# Side-chain swaps in a nanobody against a DUF6429 protein

The target is a DUF6429 domain-containing protein from unclassified Parabacteroides.

Target sequence: MKTIDEVKRDLTLILLYLNSWEEQAHVPYRRSWKGYDFDDIDKLIEQEFISGKHTSKSISFYEEGIAKAKELAKEYGIEV

Starting nanobody, numbered sequentially: EVQLVESGGGLVQAGGSLRLSCVASGIITDFTNLAWYRQPPGNERDWVATILGTRTFYADSVKGRFTVSRDNAKNTLYLQMNSLEPEDTATYYCWDFGDDIWGQGTLVTVSS

The two are predicted to dock like this:
Amino acid sequence: MKTIDEVKRDLTLILLYLNSWEEQAHVPYRRSWKGYDFDDIDKLIEQEFISGKHTSKSISFYEEGIAKAKELAKEYGIEV
Amino acid sequence: EVQLVESGGGLVQAGGSLRLSCVASGIITDFTNLAWYRQPPGNERDWVATILGTRTFYADSVKGRFTVSRDNAKNTLYLQMNSLEPEDTATYYCWDFGDDIWGQGTLVTVSS
């Protein structure tokens, strides 16, 4: 059973993904504007799902973070 | 205010090498998500290479010839360009896409 903090972090990664964009088709990374809880952002960076700092304007997804966001979205009943 | 300044451009013959530098000036908050782009004369700005955290990515046209690297102690992004071709002629820009800051560019001209 997930704690409330774990659920918040899951939802943060899902929201980052849902609001993300690709710069150009040939560029191999996905960006998202930040504006989420700094502790959750820091944990997601620590887990190597996203790259950046919580103080930056944007973060970028690693492939693993995209895969995890899609997995979590399905778990929460969100179609992606 | 943070600025990025590129240097190391110039005129080089085909087959030659150049090393470009991009130095951050001012107070830096993030130097993690960085890219090189280039704009050939009369053309759109094209992606060249990216550092995403600890990972590097290259456009197919430069893979094997160009190497991107970063020196965090110096707040400097490098682009080592080997086996240069006339098609590499462009103004080269660095981009901090975490904070959305572009440099002014440095011109590279490769003659045949």

All structures and effects on binding described here come from computation, not experiment.

## T50K

The T50K mutant is a poorer predicted binder than the starting design. Thr50 in CDR2 rests against target Tyr29, whereas lysine only grazes target residues 27–29. Binder Trp47 and Phe57 also lose contact with target Pro28, suggesting that a long, charged side chain unsettles this largely nonpolar patch.

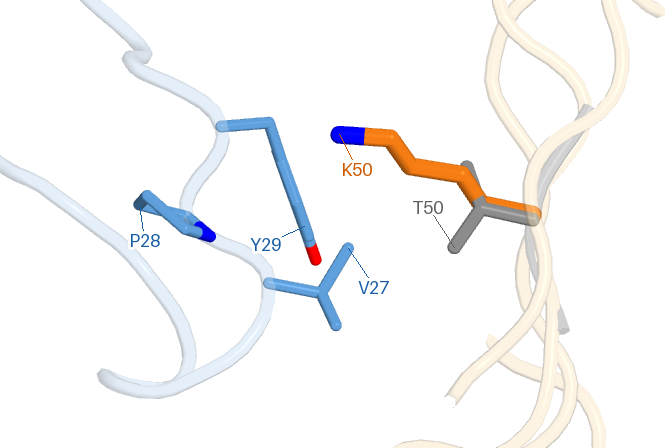
T50K near target Val27, Pro28 and Tyr29, with the old side chain gray, the new one orange and target residues blue. In every panel, a dashed line is a polar contact in that particular model; only those that persist from model to model count as bonds in the text.

## A35M/F97G

Predicted affinity decreases sharply with A35M/F97G. Met35 in CDR1 reaches target Val27 and Tyr29, but glycine strips CDR3 of the ring that lay against target Tyr29 and Arg31, and a backbone hydrogen bond to target Ser58 disappears. The missing ring is a plausible cause, though the swaps are not separated.

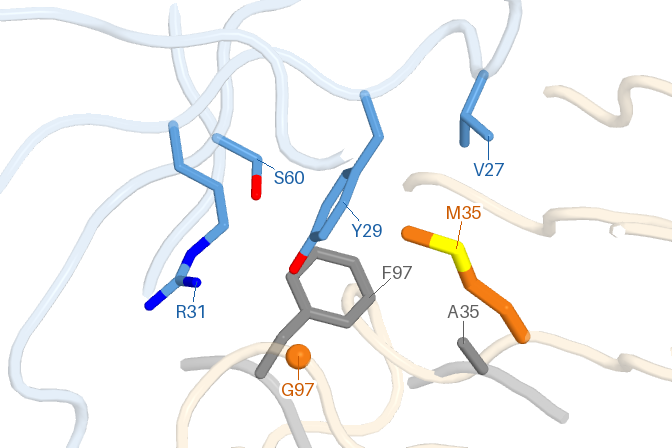
A35M/F97G with target Val27, Tyr29, Arg31 and Ser60.

## L52W/R55K

L52W/R55K is predicted to be severely damaging. In the incumbent's CDR2, Leu52 nestles among target Tyr29, Ser51, Ser60 and Tyr62, while Arg55 forms a salt bridge with target Glu64. The mutant cannot be placed reliably on the target, so crowding by tryptophan is only a conjecture.

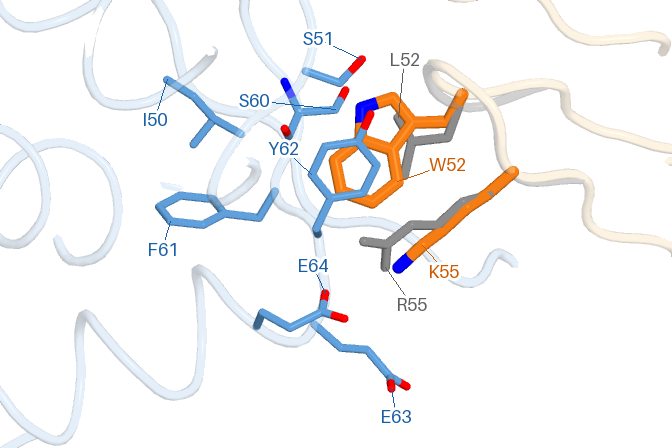
L52W/R55K overlaid on the earlier pose, near target Ser51, Ser60, Tyr62 and Glu64.

## N33P/G98F

N33P/G98F is also a far poorer predicted binder. Asn33 in CDR1 hydrogen-bonds to target Ser51, and Gly98 in CDR3 pairs with the backbone of target Lys57 and Ser58. Proline cannot donate hydrogen bonds and phenylalanine adds bulk, but without a dependable model of the complex neither can be singled out.

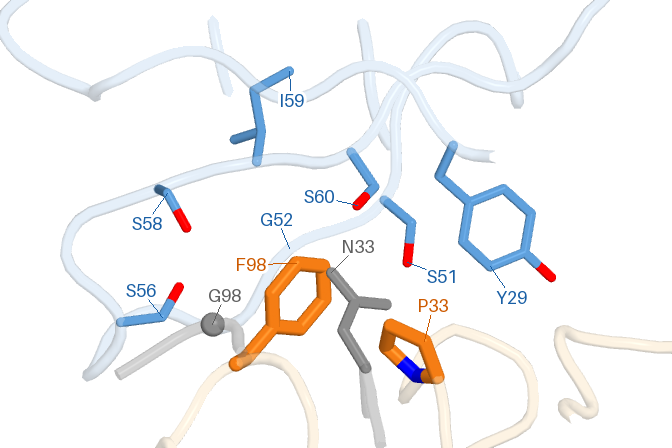
N33P/G98F with target Ser51, Gly52, Ser56 and Ser58.

## F57Y/G98L

F57Y/G98L is predicted to be neutral. Tyr57 in CDR2 keeps the contact with target Pro28 and adds Tyr29 and Glu63. Leu98 gives up backbone pairing but touches target Gly52, Lys53, Ser56 and Ile59 and still bonds to Ser58. Gains and losses may cancel, and the incumbent stays.

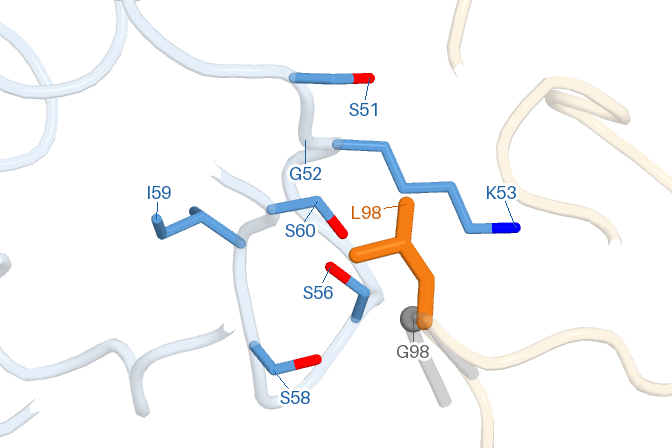
G98L among target Gly52, Lys53, Ser56, Ser58 and Ile59.

## G53E/R55Q

Predicted affinity hardly changes with G53E/R55Q. In CDR2, Glu53 retains glycine's backbone hydrogen bond to target Ser51 and adds one to Tyr62. Gln55 still leans on target Tyr62 but forfeits the salt bridge to Glu64, which thus seems dispensable in this pairing. Neither swap is kept.

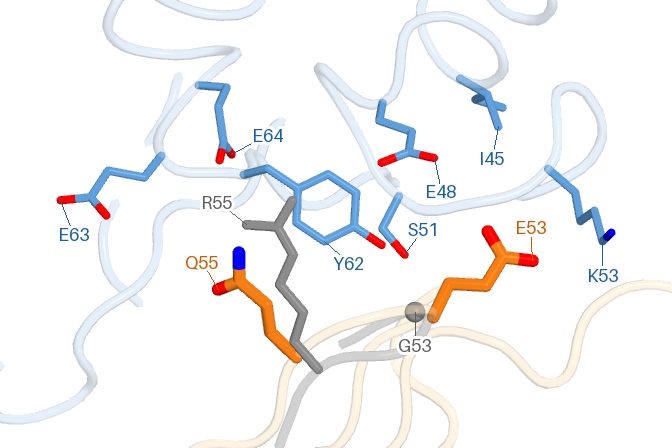
G53E/R55Q with target Ser51, Tyr62 and Glu64.

## G98D

G98D is predicted to be tolerated, without benefit. Aspartate replaces glycine's backbone pairing to target Lys57 and Ser58 with a hydrogen bond to Ser58, and binder Asp96 gains a salt bridge to target Lys53. Position 98 can apparently accept a side chain, but the incumbent retains glycine.

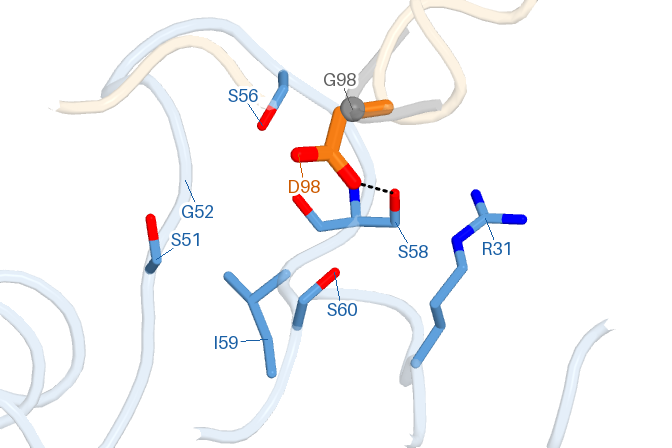
G98D near target Ser56, Ser58 and Ile59.

## F31N

F31N is predicted to be advantageous and becomes the incumbent. Phe31 in CDR1 has no consistent partner, whereas asparagine settles against target Gly52. A small polar side chain may suit this stretch of exposed target backbone, enough to outweigh the lost hydrogen bond between binder Asp30 and target Ser56.

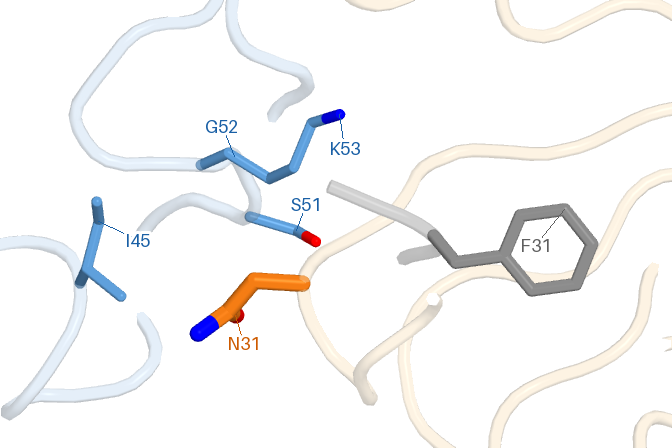
F31N near target Ser51, Gly52 and Lys53, with the old binder overlaid on the new pose.

## N31I/D100G

Predicted affinity decreases with N31I/D100G. Ile31 loses the contact with target Gly52, and Gly100 in CDR3 loses a marginal one with target Lys57. Isoleucine's detachment echoes that of phenylalanine, suggesting that hydrophobic residues suit position 31 poorly, although D100G may contribute.

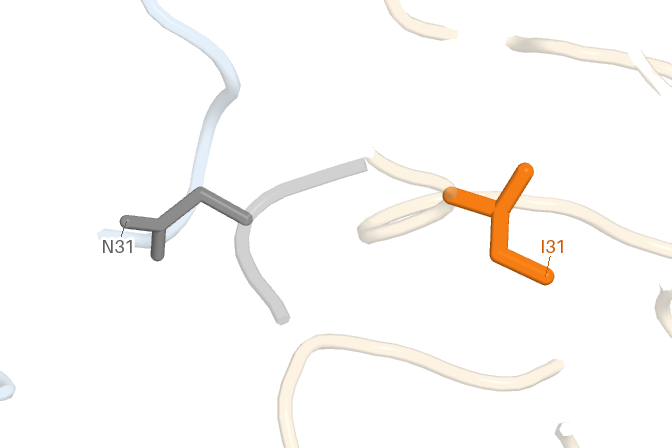
N31I with the old binder overlaid on the new pose and no target residue close enough to draw.

## T54K/F57Y

The T54K/F57Y mutant is a better predicted binder, and both swaps are carried forward. Position 54 in CDR2 makes no lasting contact before or after, and Tyr57 lies against target Pro28 and Tyr29 just as phenylalanine does. These contacts do not explain the gain, though framework Tyr37 and Trp47 newly engage target Gln24.

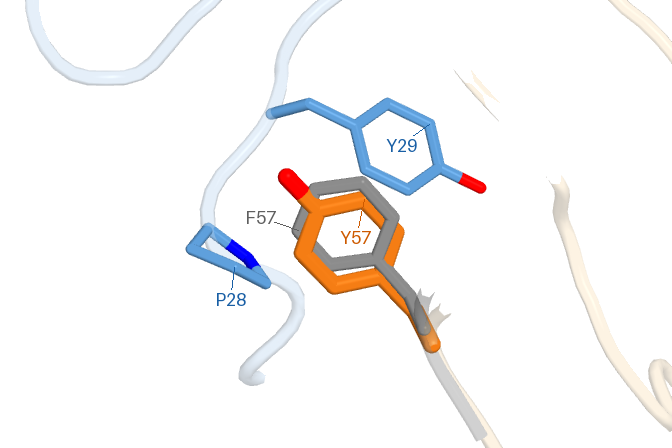
F57Y beside target Pro28 and Tyr29.

## G53W/Y57W

G53W/Y57W is predicted to be deleterious. Trp53 reaches target Glu48, beyond glycine's range, and Trp57 adds target Val27 to Pro28 and Tyr29. However, binder Leu52 loses contact with target Ser51 and Tyr62, so the larger rings may displace CDR2 from its seat.

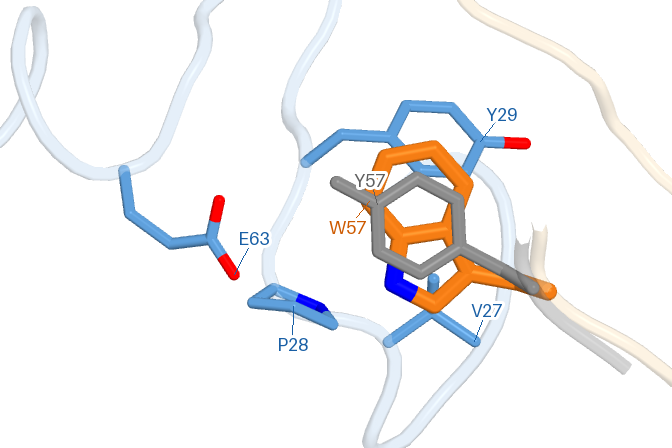
Y57W with target Val27, Pro28, Tyr29 and Glu63.

## W95Y/G98R

A large decrease in predicted affinity follows W95Y/G98R. In CDR3, Tyr95 trades tryptophan's contact with target Glu23 for a hydrogen bond to Arg31. Arg98 loses the backbone pairing and merely brushes target Ser56 and Lys57. Unlike the tolerated leucine and aspartate, it makes no bond to target Ser58, which may matter, but W95Y could equally be responsible.

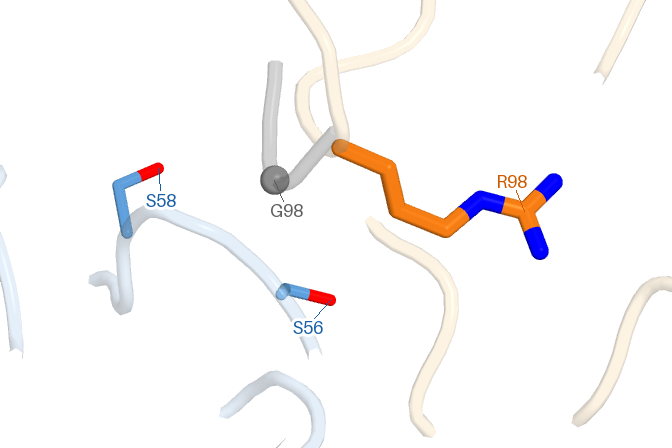
G98R near target Ser56 and Ser58.

## D99S

D99S is predicted to be neutral and is not retained. Asp99 in CDR3 forms a salt bridge with target Lys53 and a hydrogen bond with Ser56, and serine keeps neither. A new backbone hydrogen bond from binder Ile27 to target Lys53 may compensate.

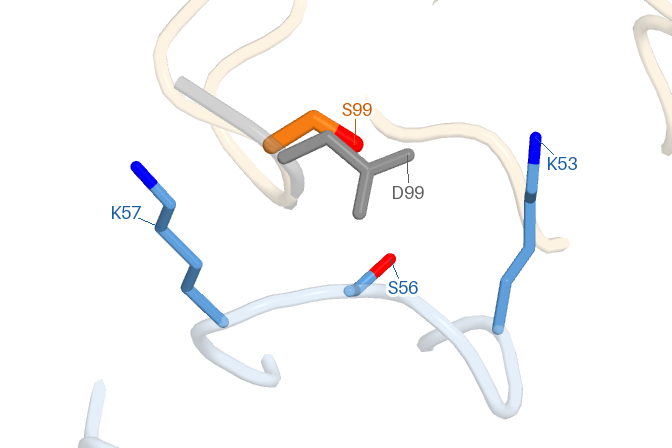
D99S with target Lys53, Ser56 and Lys57.

## N31D/R55P

N31D/R55P is a poorer predicted binder. Asp31 stays against target Gly52 and adds backbone pairing with Lys53, while Pro55 keeps target Tyr62 but loses Glu64. Since the glutamine mutant tolerates losing that salt bridge, proline's backbone restriction or the new charge at position 31 is a likelier cause.

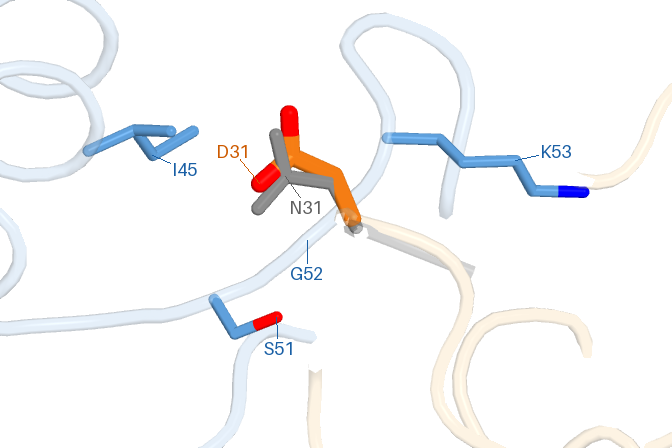
N31D near target Ser51, Gly52 and Lys53.

## F97I/D100F

F97I/D100F is predicted to be damaging. Ile97 preserves the backbone bonds to target Arg31 and Ser58 and touches Tyr29, while Phe100 reaches target Trp21, Arg31 and Trp33, which aspartate does not. These local contacts leave the decline unexplained, although binder Tyr37 loses its hydrogen bond to target Gln24.

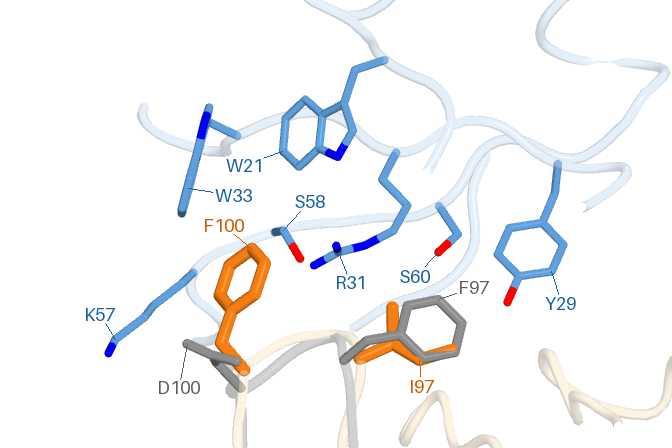
F97I/D100F with target Trp21, Tyr29, Arg31, Trp33 and Ser58.

## Y57R

With Y57R, predicted affinity decreases. Arginine keeps tyrosine's contacts with target Pro28 and Tyr29 and adds a salt bridge to Glu63, but binder Thr50 loses its hydrogen bond to target Tyr29. An exposed ion pair may be a poor exchange for a rigid ring against proline.

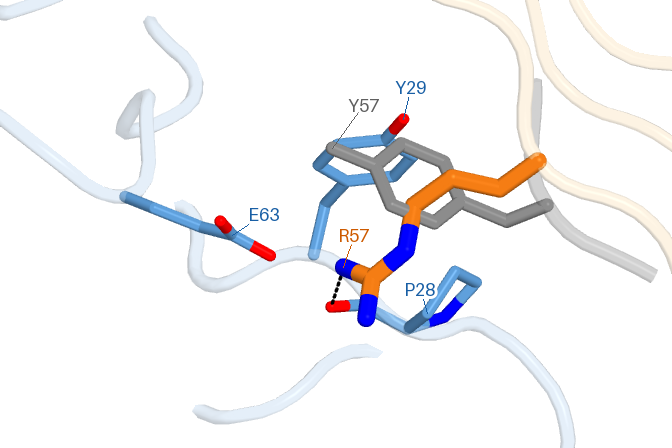
Y57R with target Pro28, Tyr29 and Glu63.

## T32S/T50V

T32S/T50V is predicted to be beneficial and replaces the incumbent. Ser32 in CDR1 skims target Ser51 and Lys53, where threonine has no regular contact, and binder Asn31 gains backbone bonds to target Ser51 and Gly52. Val50 exchanges a hydrogen bond to target Tyr29 for nonpolar contact spanning Pro28 and Tyr29. Closer CDR1 pairing, a better hydrophobic fit, or both could account for the gain.

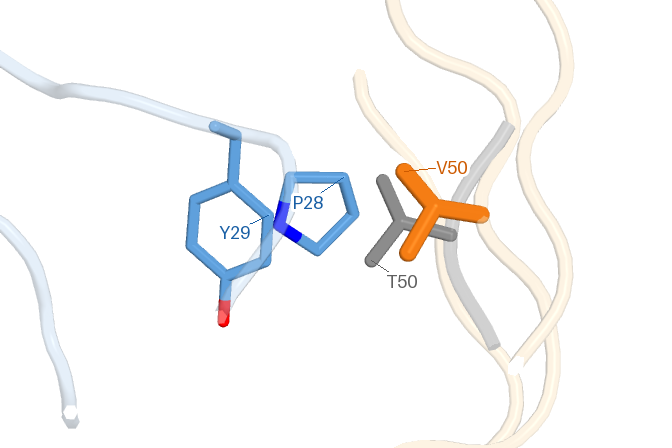
T50V against target Pro28 and Tyr29.

## L52I

L52I is predicted to be tolerated, leaving the incumbent in place. Isoleucine retains target Tyr29 but loses leucine's contacts with Ser60 and Tyr62, suggesting that Tyr29 is the more important partner here.

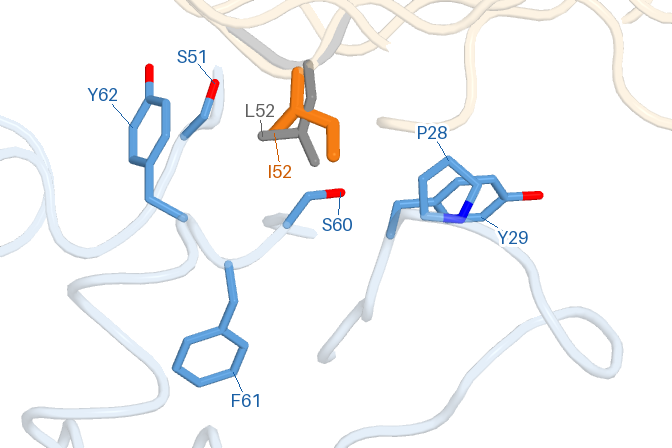
L52I with target Tyr29, Ser60 and Tyr62.

## The final design

The best design overall is F31N/T32S/T50V/T54K/F57Y, a far better predicted binder than the start, with a confidently modelled interface.

Final sequence: EVQLVESGGGLVQAGGSLRLSCVASGIITDNSNLAWYRQPPGNERDWVAVILGKRTYYADSVKGRFTVSRDNAKNTLYLQMNSLEPEDTATYYCWDFGDDIWGQGTLVTVSS

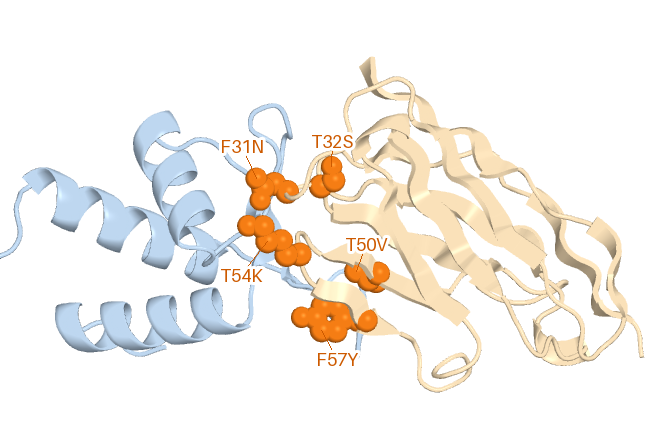
The final complex, with the target pale blue, the binder pale orange and side chains that differ from the start as orange spheres.

## What this target wants from a binder

Around target Pro28 and Tyr29, the predictions favor compact nonpolar side chains and moderately sized rings: valine at binder position 50, leucine or isoleucine at 52 and tyrosine at 57, supported by Trp47. Lysine at 50 and arginine at 57 are each unfavorable.

Along target Ser51 to Lys53, they favor small, neutral polar residues, with binder Asn31, Ser32 and Asn33 accompanying a network of hydrogen bonds. In CDR3, Trp95 and Phe97 cover target Glu23, Tyr29 and Arg31, and the backbone at 97 and 98 bonds to target Ser58. Mutants replacing either ring fare worse, though each carries another swap.

Salt bridges appear secondary. Binder Lys54 and Arg55 meet target Glu48 and Glu64 in the final model, but mutants lacking the bridge from Arg55 or Asp99 can be neutral. On the evidence of paired swaps, the predictions also discourage tryptophan in CDR2, proline at 33 or 55, and phenylalanine or arginine at 98. They favor a close fit and preserved backbone pairing over added bulk.